Student: The site on the F5/8 type C domain-containing protein from Mucilaginibacter sp. E4BP6 mixes greasy side chains with acidic and basic ones. How can a minibinder cover the former without stranding the charges away from water?

The target is: MDFANDDDFGSSWVSNSTITKDAWYEIDFKKEENFNAIVIAEENPNIKSYRLEVYQNGVWKRLFEGENRSKIKIHRFDRVKGTKARITIISADHQPSISEFEVYNEQR

The 90-residue starting binder is: ESFEEIVEREAKNFIKEYEDKGLEKDYENGKITSISFSIDGEDPWEVFLRKLAKGLGISYEELEELAKSSKAKRKLKRLFYRVFIRKLAQ

The two are predicted to dock like this:
């Protein structure tokens, strides 16, 4: 069930197994979607650095790259359009376990 | 006052209370571009739920029971996250 159905097509999943480098998790919207926010939540704050990207016209465009060691990471950016979104984990202390990966199109 | 309005109010109070203690803000060009949570030794979600229960006038256990279904829990989390996402737009 998706509580923000009008402007939100987020999904949630939990990774129980991933490597600390070159691991990624993606949402395939199956169509072109507009969005301006991403929420990442972990069971434990294991991720050190990561990259957020949107898939546009056959390429991945960077939305964010850097360190953020918090358990809950909330990003807002100028609205983008794409068919997929992903997080790529660059470094982590331990195996990450992402409990939420949600994408929002907030109307402001 | 609806349930959604109470959750929004309590989420705004939570942000205000924790700005100096575990809420990290990243600035770019004079704008906040992200908010992250780090409360030492605590699960920020559990901290919020205990405060929300107090704001609703029920016990934490009663709130946990009401949010037992994954549908209800997801709705509650999304209301909570929306307050932060809107905060970042200011």
């Amino acid at each position: 069930m998706d509580f923000a159905n009008d402007d939100d097509f987020g999904s949630s999943w939990v990774s129980n197994s991933t490597i600390t480098k070159d691991a990624w998790y993606e949402i395939d919207f199956k169509k072109e979607e507009n969005f301006n926010a991403i929420v990442i939540a972990e069971e434990n704050p294991n991720i050190k650095s990561y990259r957020l990207e949107v898939y546009q016209n056959g390429v991945w465009k960077r939305l964010f790259e850097g360190e953020n060691r918090s358990k809950i990471k909330i990003h807002r950016f100028d609205r983008v359009k794409g068919t997929k979104a992903r997080i790529t984990i660059i470094s982590a202390d331990h195996q990450p376990s992402i409990s939420e990966f949600e994408v929002y199109n907030e109307q402001r | 006052e609806s349930f959604e309005e109470i959750v929004e109010r309590e989420a705004k109070n939570f942000i205000k209370e924790y700005e100096d203690k575990g809420l990290e803000k990243d600035y770019e060009n004079g704008k906040i571009t992200s908010i992250s949570f780090s409360i030492d030794g605590e699960d920020p979600w559990e901290v919020f739920l205990r405060k929300l229960a107090k704001g609703l006038g029920i016990s934490y256990e009663e709130l946990e029971e009401l949010a037992k279904s994954s549908k209800a829990k997801r709705k509650l989390k999304r209301l909570f996250y929306r307050v932060f996402i809107r905060k970042l737009a200011q």

Tutor: We can compare each mutant with the parent sequence, meaning the best design so far. All structures and binding outcomes here are computed predictions, with nothing measured experimentally.

Student: Is E4R+N13R+D26E in the binder favourable or unfavourable for binding?

Tutor: Favourable, by prediction, so it becomes the parent sequence. Binder positions 4 and 13, in helix 1, have no steady target contact before or after. Binder E26, in strand 1, now grazes target F64, and binder L88 gains contact with target H75. These small changes don't clearly explain the gain.

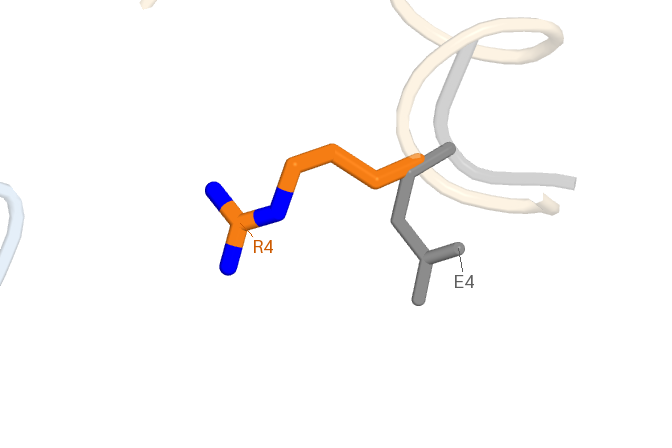
E4R is shown with the old side chain gray and the new one orange; target residues, blue in close-ups, are too distant to appear. Only one of the repeated predictions is pictured each time, with dashes for its possible hydrogen bonds; the text follows the consensus of the predictions, so the two can differ.

Student: Is binding preserved in E26L+T33S+K77N?

Tutor: No, predicted binding is greatly reduced, with no reliable placement of the binder. In the parent sequence, binder T33 in strand 2 pairs backbones with target R76, and binder K77 in helix 4 forms a salt bridge with target E100. Losing that charge may hurt, but no swap is isolated.

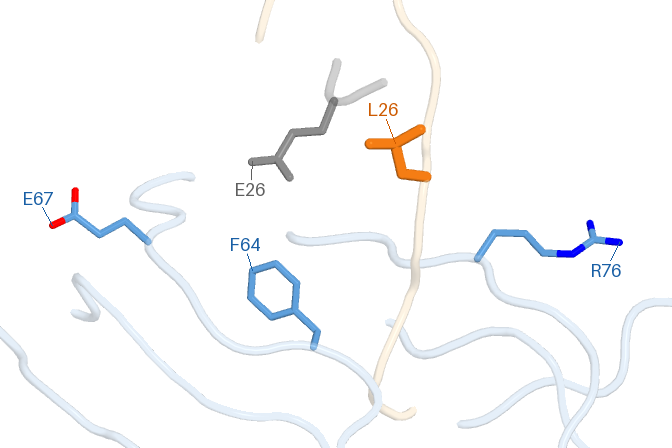
E26L is overlaid on the parent sequence's pose, near target F64, E67 and R76.

Student: Is Y81R+F84L predicted to improve on the parent sequence?

Tutor: No, it's a step backward. Binder Y81, in helix 4, rests against target V39, I72 and E102. Arginine keeps V39 and forms salt bridges with target E100 and E102, but loses I72. Binder residue 84 still touches target I74 as leucine. The new charge pairs may not repay the loss of two aromatic rings.

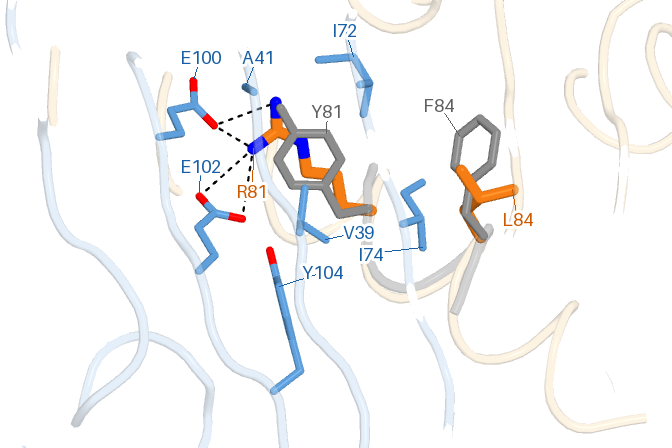
Y81R+F84L is shown with target V39, I72, I74, E100 and E102.

Student: Would F37Y+Y81Q+I85W count as affinity-maturing?

Tutor: No, it sharply erodes predicted affinity, leaving no dependable pose. Binder F37 normally pairs backbones with target I72, while binder I85 nestles among target A37, R76, Y104 and E106. Tryptophan may be too bulky there, though the binder also loses its Y81 ring.

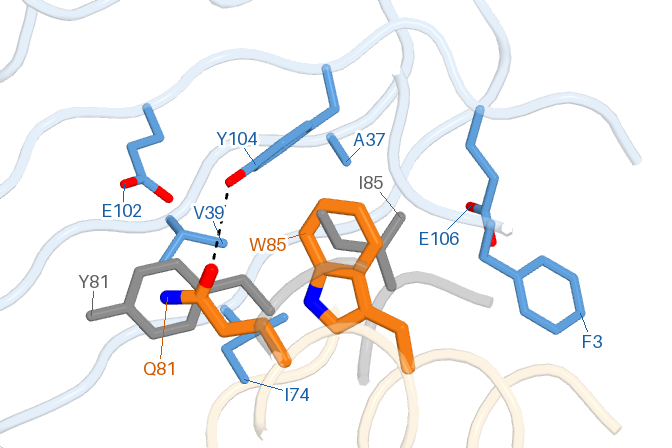
Y81Q+I85W is shown with target A37, V39, E102, Y104 and E106.

Student: Does E26D+Y81D improve binding, or is it a liability?

Tutor: It's a serious predicted liability, with no convincing complex. The starting binder docks with D26, so suspicion falls on Y81D. Aspartate removes the ring lying on target V39 and I72 and probably repels target E100 and E102.

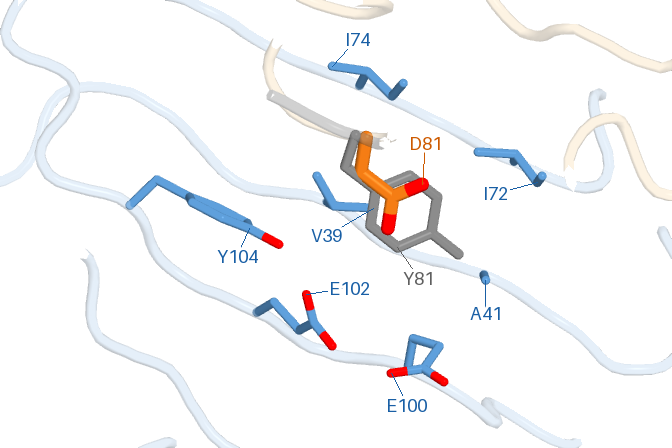
Y81D is overlaid on the parent sequence's pose, near target V39, I72, E100 and E102.

Student: Does Y81R+I85W sacrifice binding strength?

Tutor: Yes, much predicted strength is sacrificed, and the pose becomes uncertain. Y81R still docks when paired with F84L, which suggests I85W does the extra damage, perhaps by crowding target A37 and Y104.

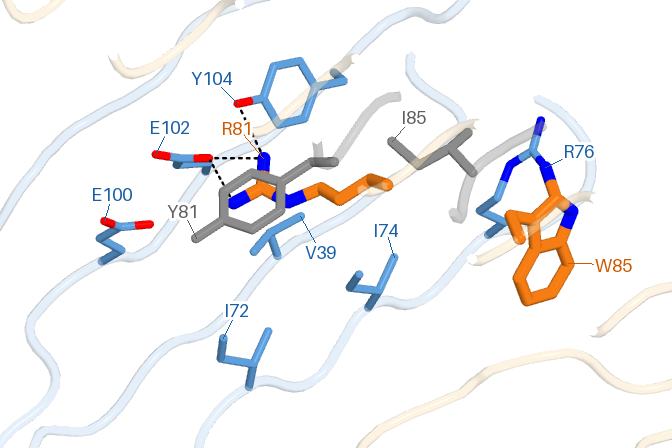
Y81R+I85W is shown with target V39, R76, E100, E102 and Y104.

Student: Is I35W+F84R favourable or unfavourable?

Tutor: Strongly unfavourable in the prediction, which finds no trustworthy pose. Both original binder residues meet target I74: I35 through backbone hydrogen bonding, F84 through its ring. Added bulk could distort the strand pairing, and arginine is a poor partner for a greasy side chain.

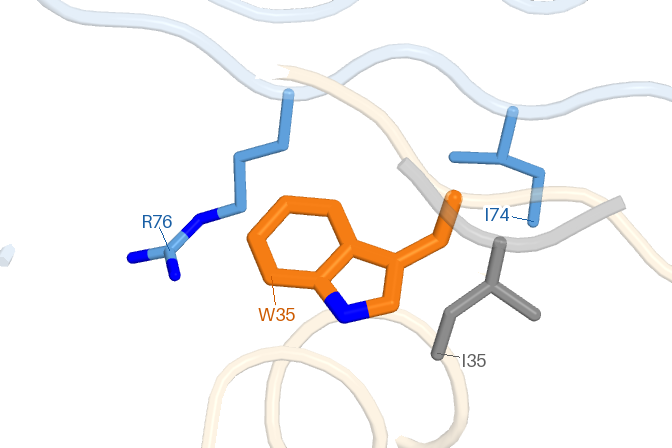
I35W is shown with target I74 and R76.

Student: Does S38I+R78Y+I85K preserve binding?

Tutor: No, modelled binding falls steeply, with no clear docking. In the parent sequence, loop residue S38 brushes target S70 and K71, while binder R78 lies against target Y104 and hydrogen-bonds to the target's G10 backbone. I85K may bury a charge where isoleucine fits, but any of these swaps could contribute.

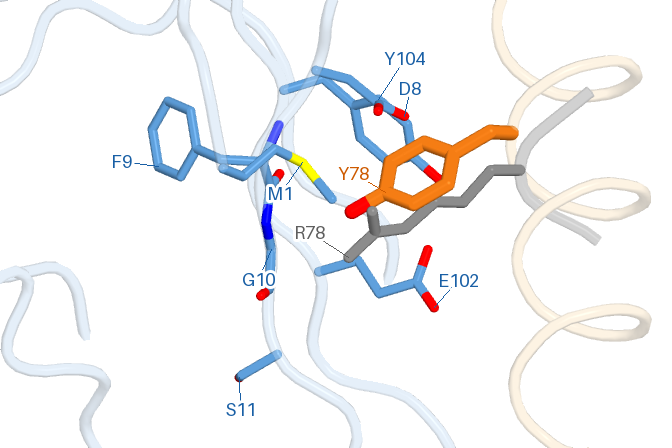
R78Y is overlaid on the parent sequence's pose, near target F9, G10 and Y104.

Student: Is D43F+Y81E+R82E an improvement on the parent sequence?

Tutor: No, it's a large predicted step backward, without a credible pose. It removes the salt bridges from binder D43 to target K71 and from binder R82 to target E106. The new glutamates would also face an acidic surface, so repulsion is plausible.

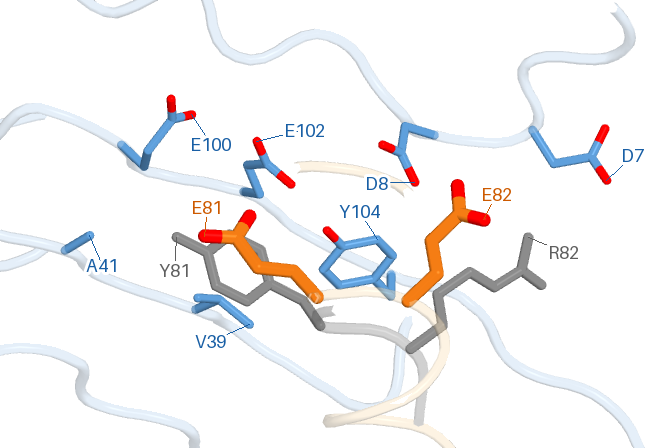
Y81E+R82E is shown with target D7, D8, E100, E102 and Y104.

Student: Would D43S+R78W+R82Q mature affinity?

Tutor: No, expected affinity erodes badly, and the binder has no settled position. The same salt bridges are removed without adding acid, so their loss may matter in itself. Tryptophan at binder position 78 might also fit poorly beside target Y104.

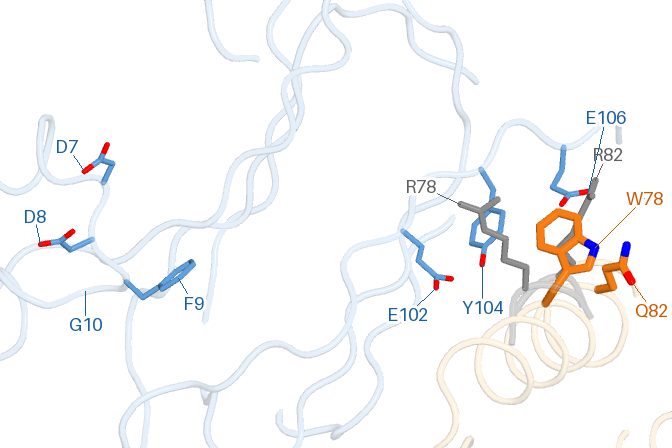
R78W+R82Q is shown with target D8, G10, Y104 and E106.

Student: Does E10L+R86H help binding, or is it a liability?

Tutor: It improves predicted binding, and both swaps carry forward. Binder R86, in helix 4, forms a salt bridge with target E106 but sits near the like charge of target R108. Histidine hydrogen-bonds to both. Binder position 10 makes no steady contact either way, while binder S36 gains a hydrogen bond to target K73. Neither swap can take sole credit.

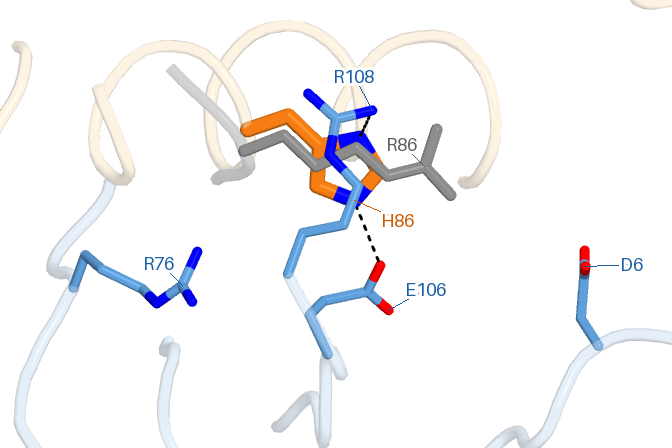
R86H is shown with target D6, R76, E106 and R108.

Student: Does L66K+R78Q sacrifice strength?

Tutor: No, computed strength improves, making this the parent sequence. Binder K66, in helix 3, reaches target M1, where leucine has no steady contact. Binder Q78 stays against target Y104 and trades arginine's salt bridge with target D6 for a hydrogen bond to target S12. Binder R4 and L79 also settle onto target F9, so broader coverage of the target's N-terminal stretch may help.

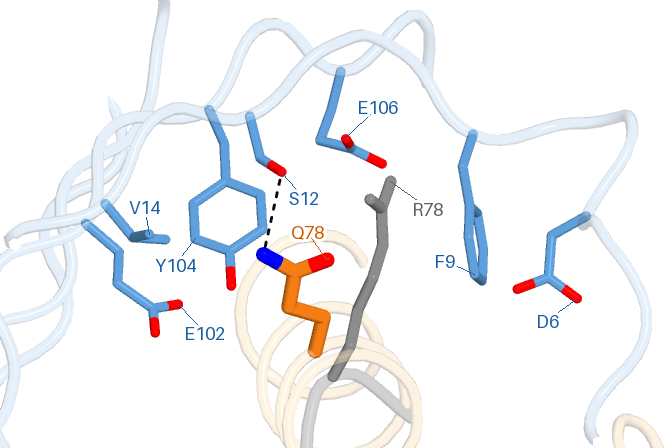
R78Q is shown with target D6, F9, S12 and Y104.

Student: Is T33A+S34D favourable or unfavourable?

Tutor: Very unfavourable, by prediction, with no reliable pose. Binder T33 pairs with target R76, and binder S34 touches target H75. Alanine and aspartate both suit a strand less well, which could loosen the pairing.

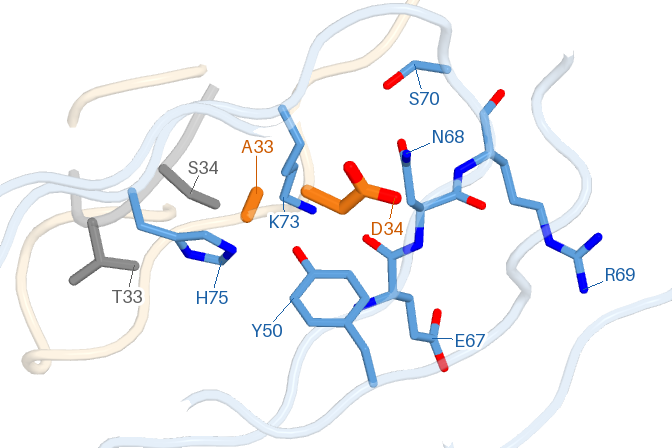
T33A+S34D is overlaid on the parent sequence's pose, near target Y50, K73 and H75.

Student: Is binding preserved in I32P+H86R?

Tutor: Preserved and improved in the prediction, so both swaps are kept. Binder position 32, in strand 2, has no steady target contact either way. Binder R86 regains its salt bridge with target E106, still near target R108. Hydrogen bonds also appear from binder Y81 to target E100, and from binder R82 to the target's S11 and N105 backbones. Since opposite swaps at 86 both accompany gains, their partner swaps may matter, perhaps by shaping the binder.

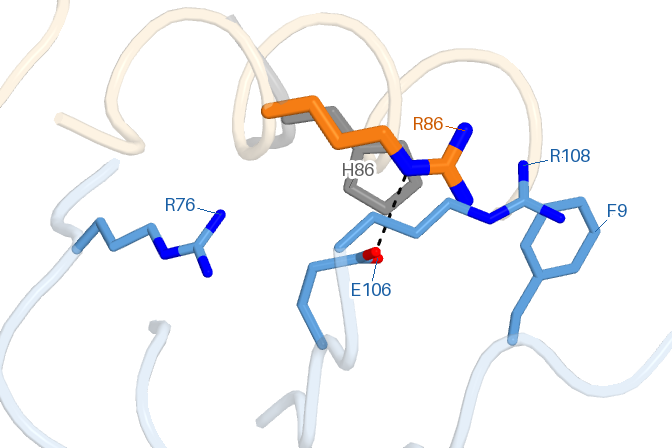
H86R is shown with target F9, R76, E106 and R108.

Student: Is R82F+L88Y predicted to be an improvement?

Tutor: No, a long step backward. Binder F82 lies against target F9, G10, Y104 and E106, but cannot supply arginine's hydrogen bonds or salt bridge. Binder Y88 keeps target R76 but loses target I74, and binder I85 loses its hold on that R76. Both polar and greasy losses may contribute.

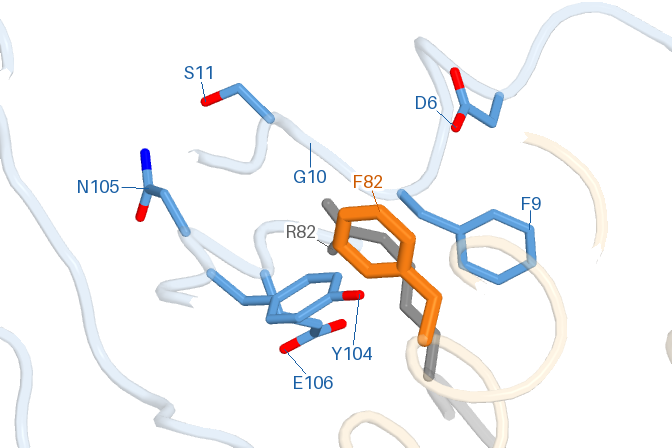
R82F is shown with target F9, G10, S11, Y104, N105 and E106.

Student: Would S36W+K75I+L76M be affinity-maturing?

Tutor: No, predicted affinity stays about flat, and the parent sequence stands. Binder W36 trades serine's hydrogen bond to target K73 for one to target Y50, and spreads over target F64, R69, S70, K73 and H75. Meanwhile binder positions 75 and 76 let go of target F3, so gains and losses may cancel.

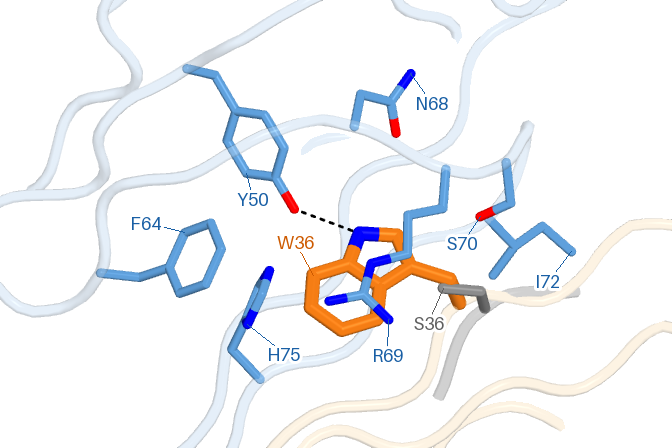
S36W is shown with target Y50, F64, R69, S70 and H75.

Student: Does T33I+Q78R improve binding, or is it a liability?

Tutor: It's a major predicted liability, leaving the pose unresolved. It removes the binder glutamine that bonds to target S12, yet earlier parent sequences dock with R78. That casts suspicion on T33I, although a backbone contact with target R76 doesn't explain why the side chain would matter.

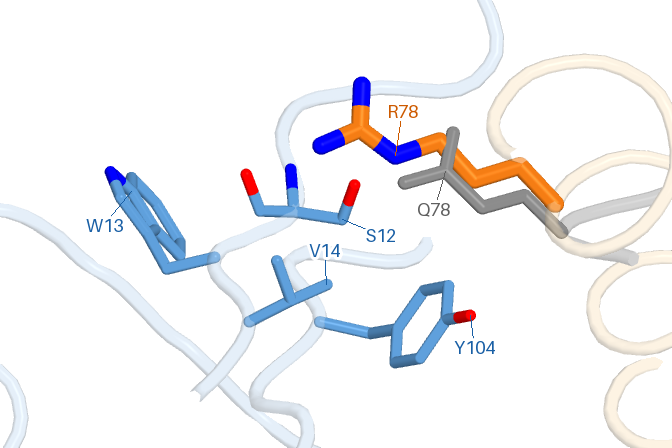
Q78R is overlaid on the parent sequence's pose, near target S12, W13, V14 and Y104.

Student: Does R4T+R82K sacrifice strength?

Tutor: Yes, modelled strength drops. Binder position 4 loses target D7 and F9. Binder K82 keeps target Y104 but loses the backbone hydrogen bonds and the salt bridge with target E106. Charge alone may not replace arginine's branched set of hydrogen-bond donors, though R4T clouds the comparison.

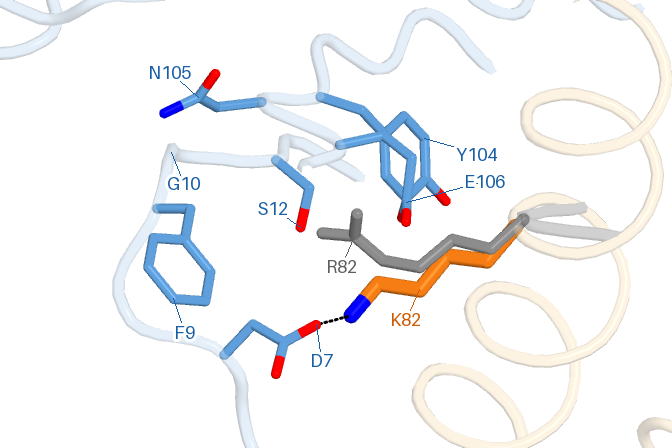
R82K is shown with target G10, Y104, N105 and E106.

Student: Is R4H+P44W favourable or unfavourable?

Tutor: Unfavourable, as predicted. Binder position 4 shifts from target D7 and F9 to a hydrogen bond with target D6. In helix 2, binder W44 keeps proline's contact with target I72 but loses target K71, as do binder F37 and D43. The larger ring may disturb that end of the strand pairing.

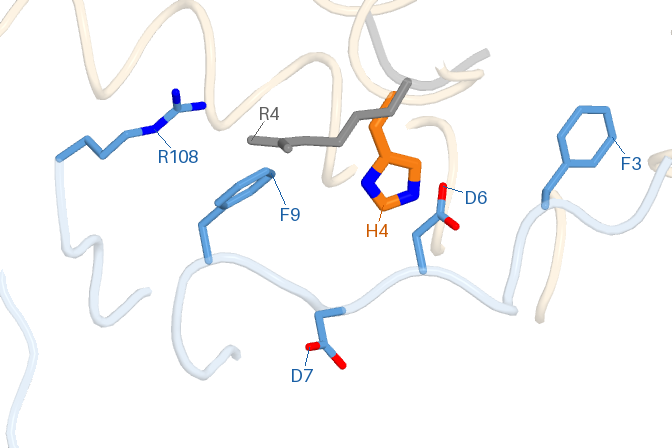
R4H is shown with target D6, D7 and F9.

Student: Which design is best overall?

Tutor: The one carrying E4R+E10L+N13R+D26E+I32P+L66K+R78Q, with position 86 back at arginine. It is predicted to bind far better than the start, with a confidently modelled interface.

Its sequence is: ESFREIVERLAKRFIKEYEDKGLEKEYENGKPTSISFSIDGEDPWEVFLRKLAKGLGISYEELEEKAKSSKAKRKLKQLFYRVFIRKLAQ

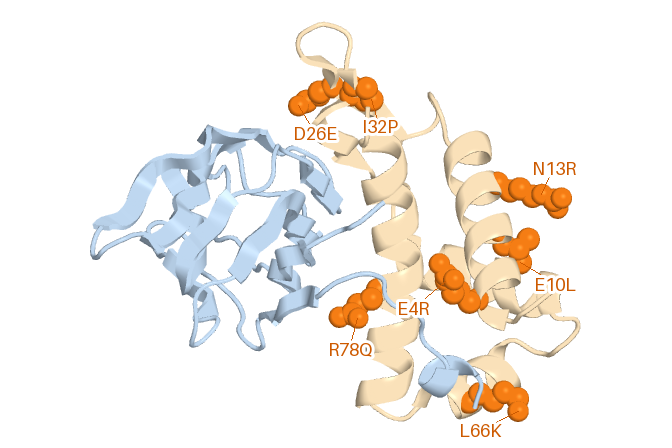
The final complex has the target in pale blue and the binder in pale orange, with side chains that differ from the start as orange spheres.

Student: What does this target want from a binder?

Tutor: The predictions favour a strand and a helix working together. Binder T33, I35 and F37 pair backbones with the target stretch from K71 to R76, with binder D43 and P44 against that K71. Helix 4 offers aromatic Y81 and F84 and aliphatic I85 and L88 to the patch around target A37, V39, I72 and I74. Around that patch, binder K77 pairs with target E100, neutral Q78 bonds to target S12, and R82 grips the target's backbone and E106. Binder R4 and K66 extend coverage to the target's N-terminal stretch.

Because the swaps come in groups, individual preferences remain inferences. Still, the predictions favour leaving T33 alone, keeping tyrosine at 81 and arginine at 82, and avoiding acids at those two binder positions, bulk or charge at 85, and charge against target I74.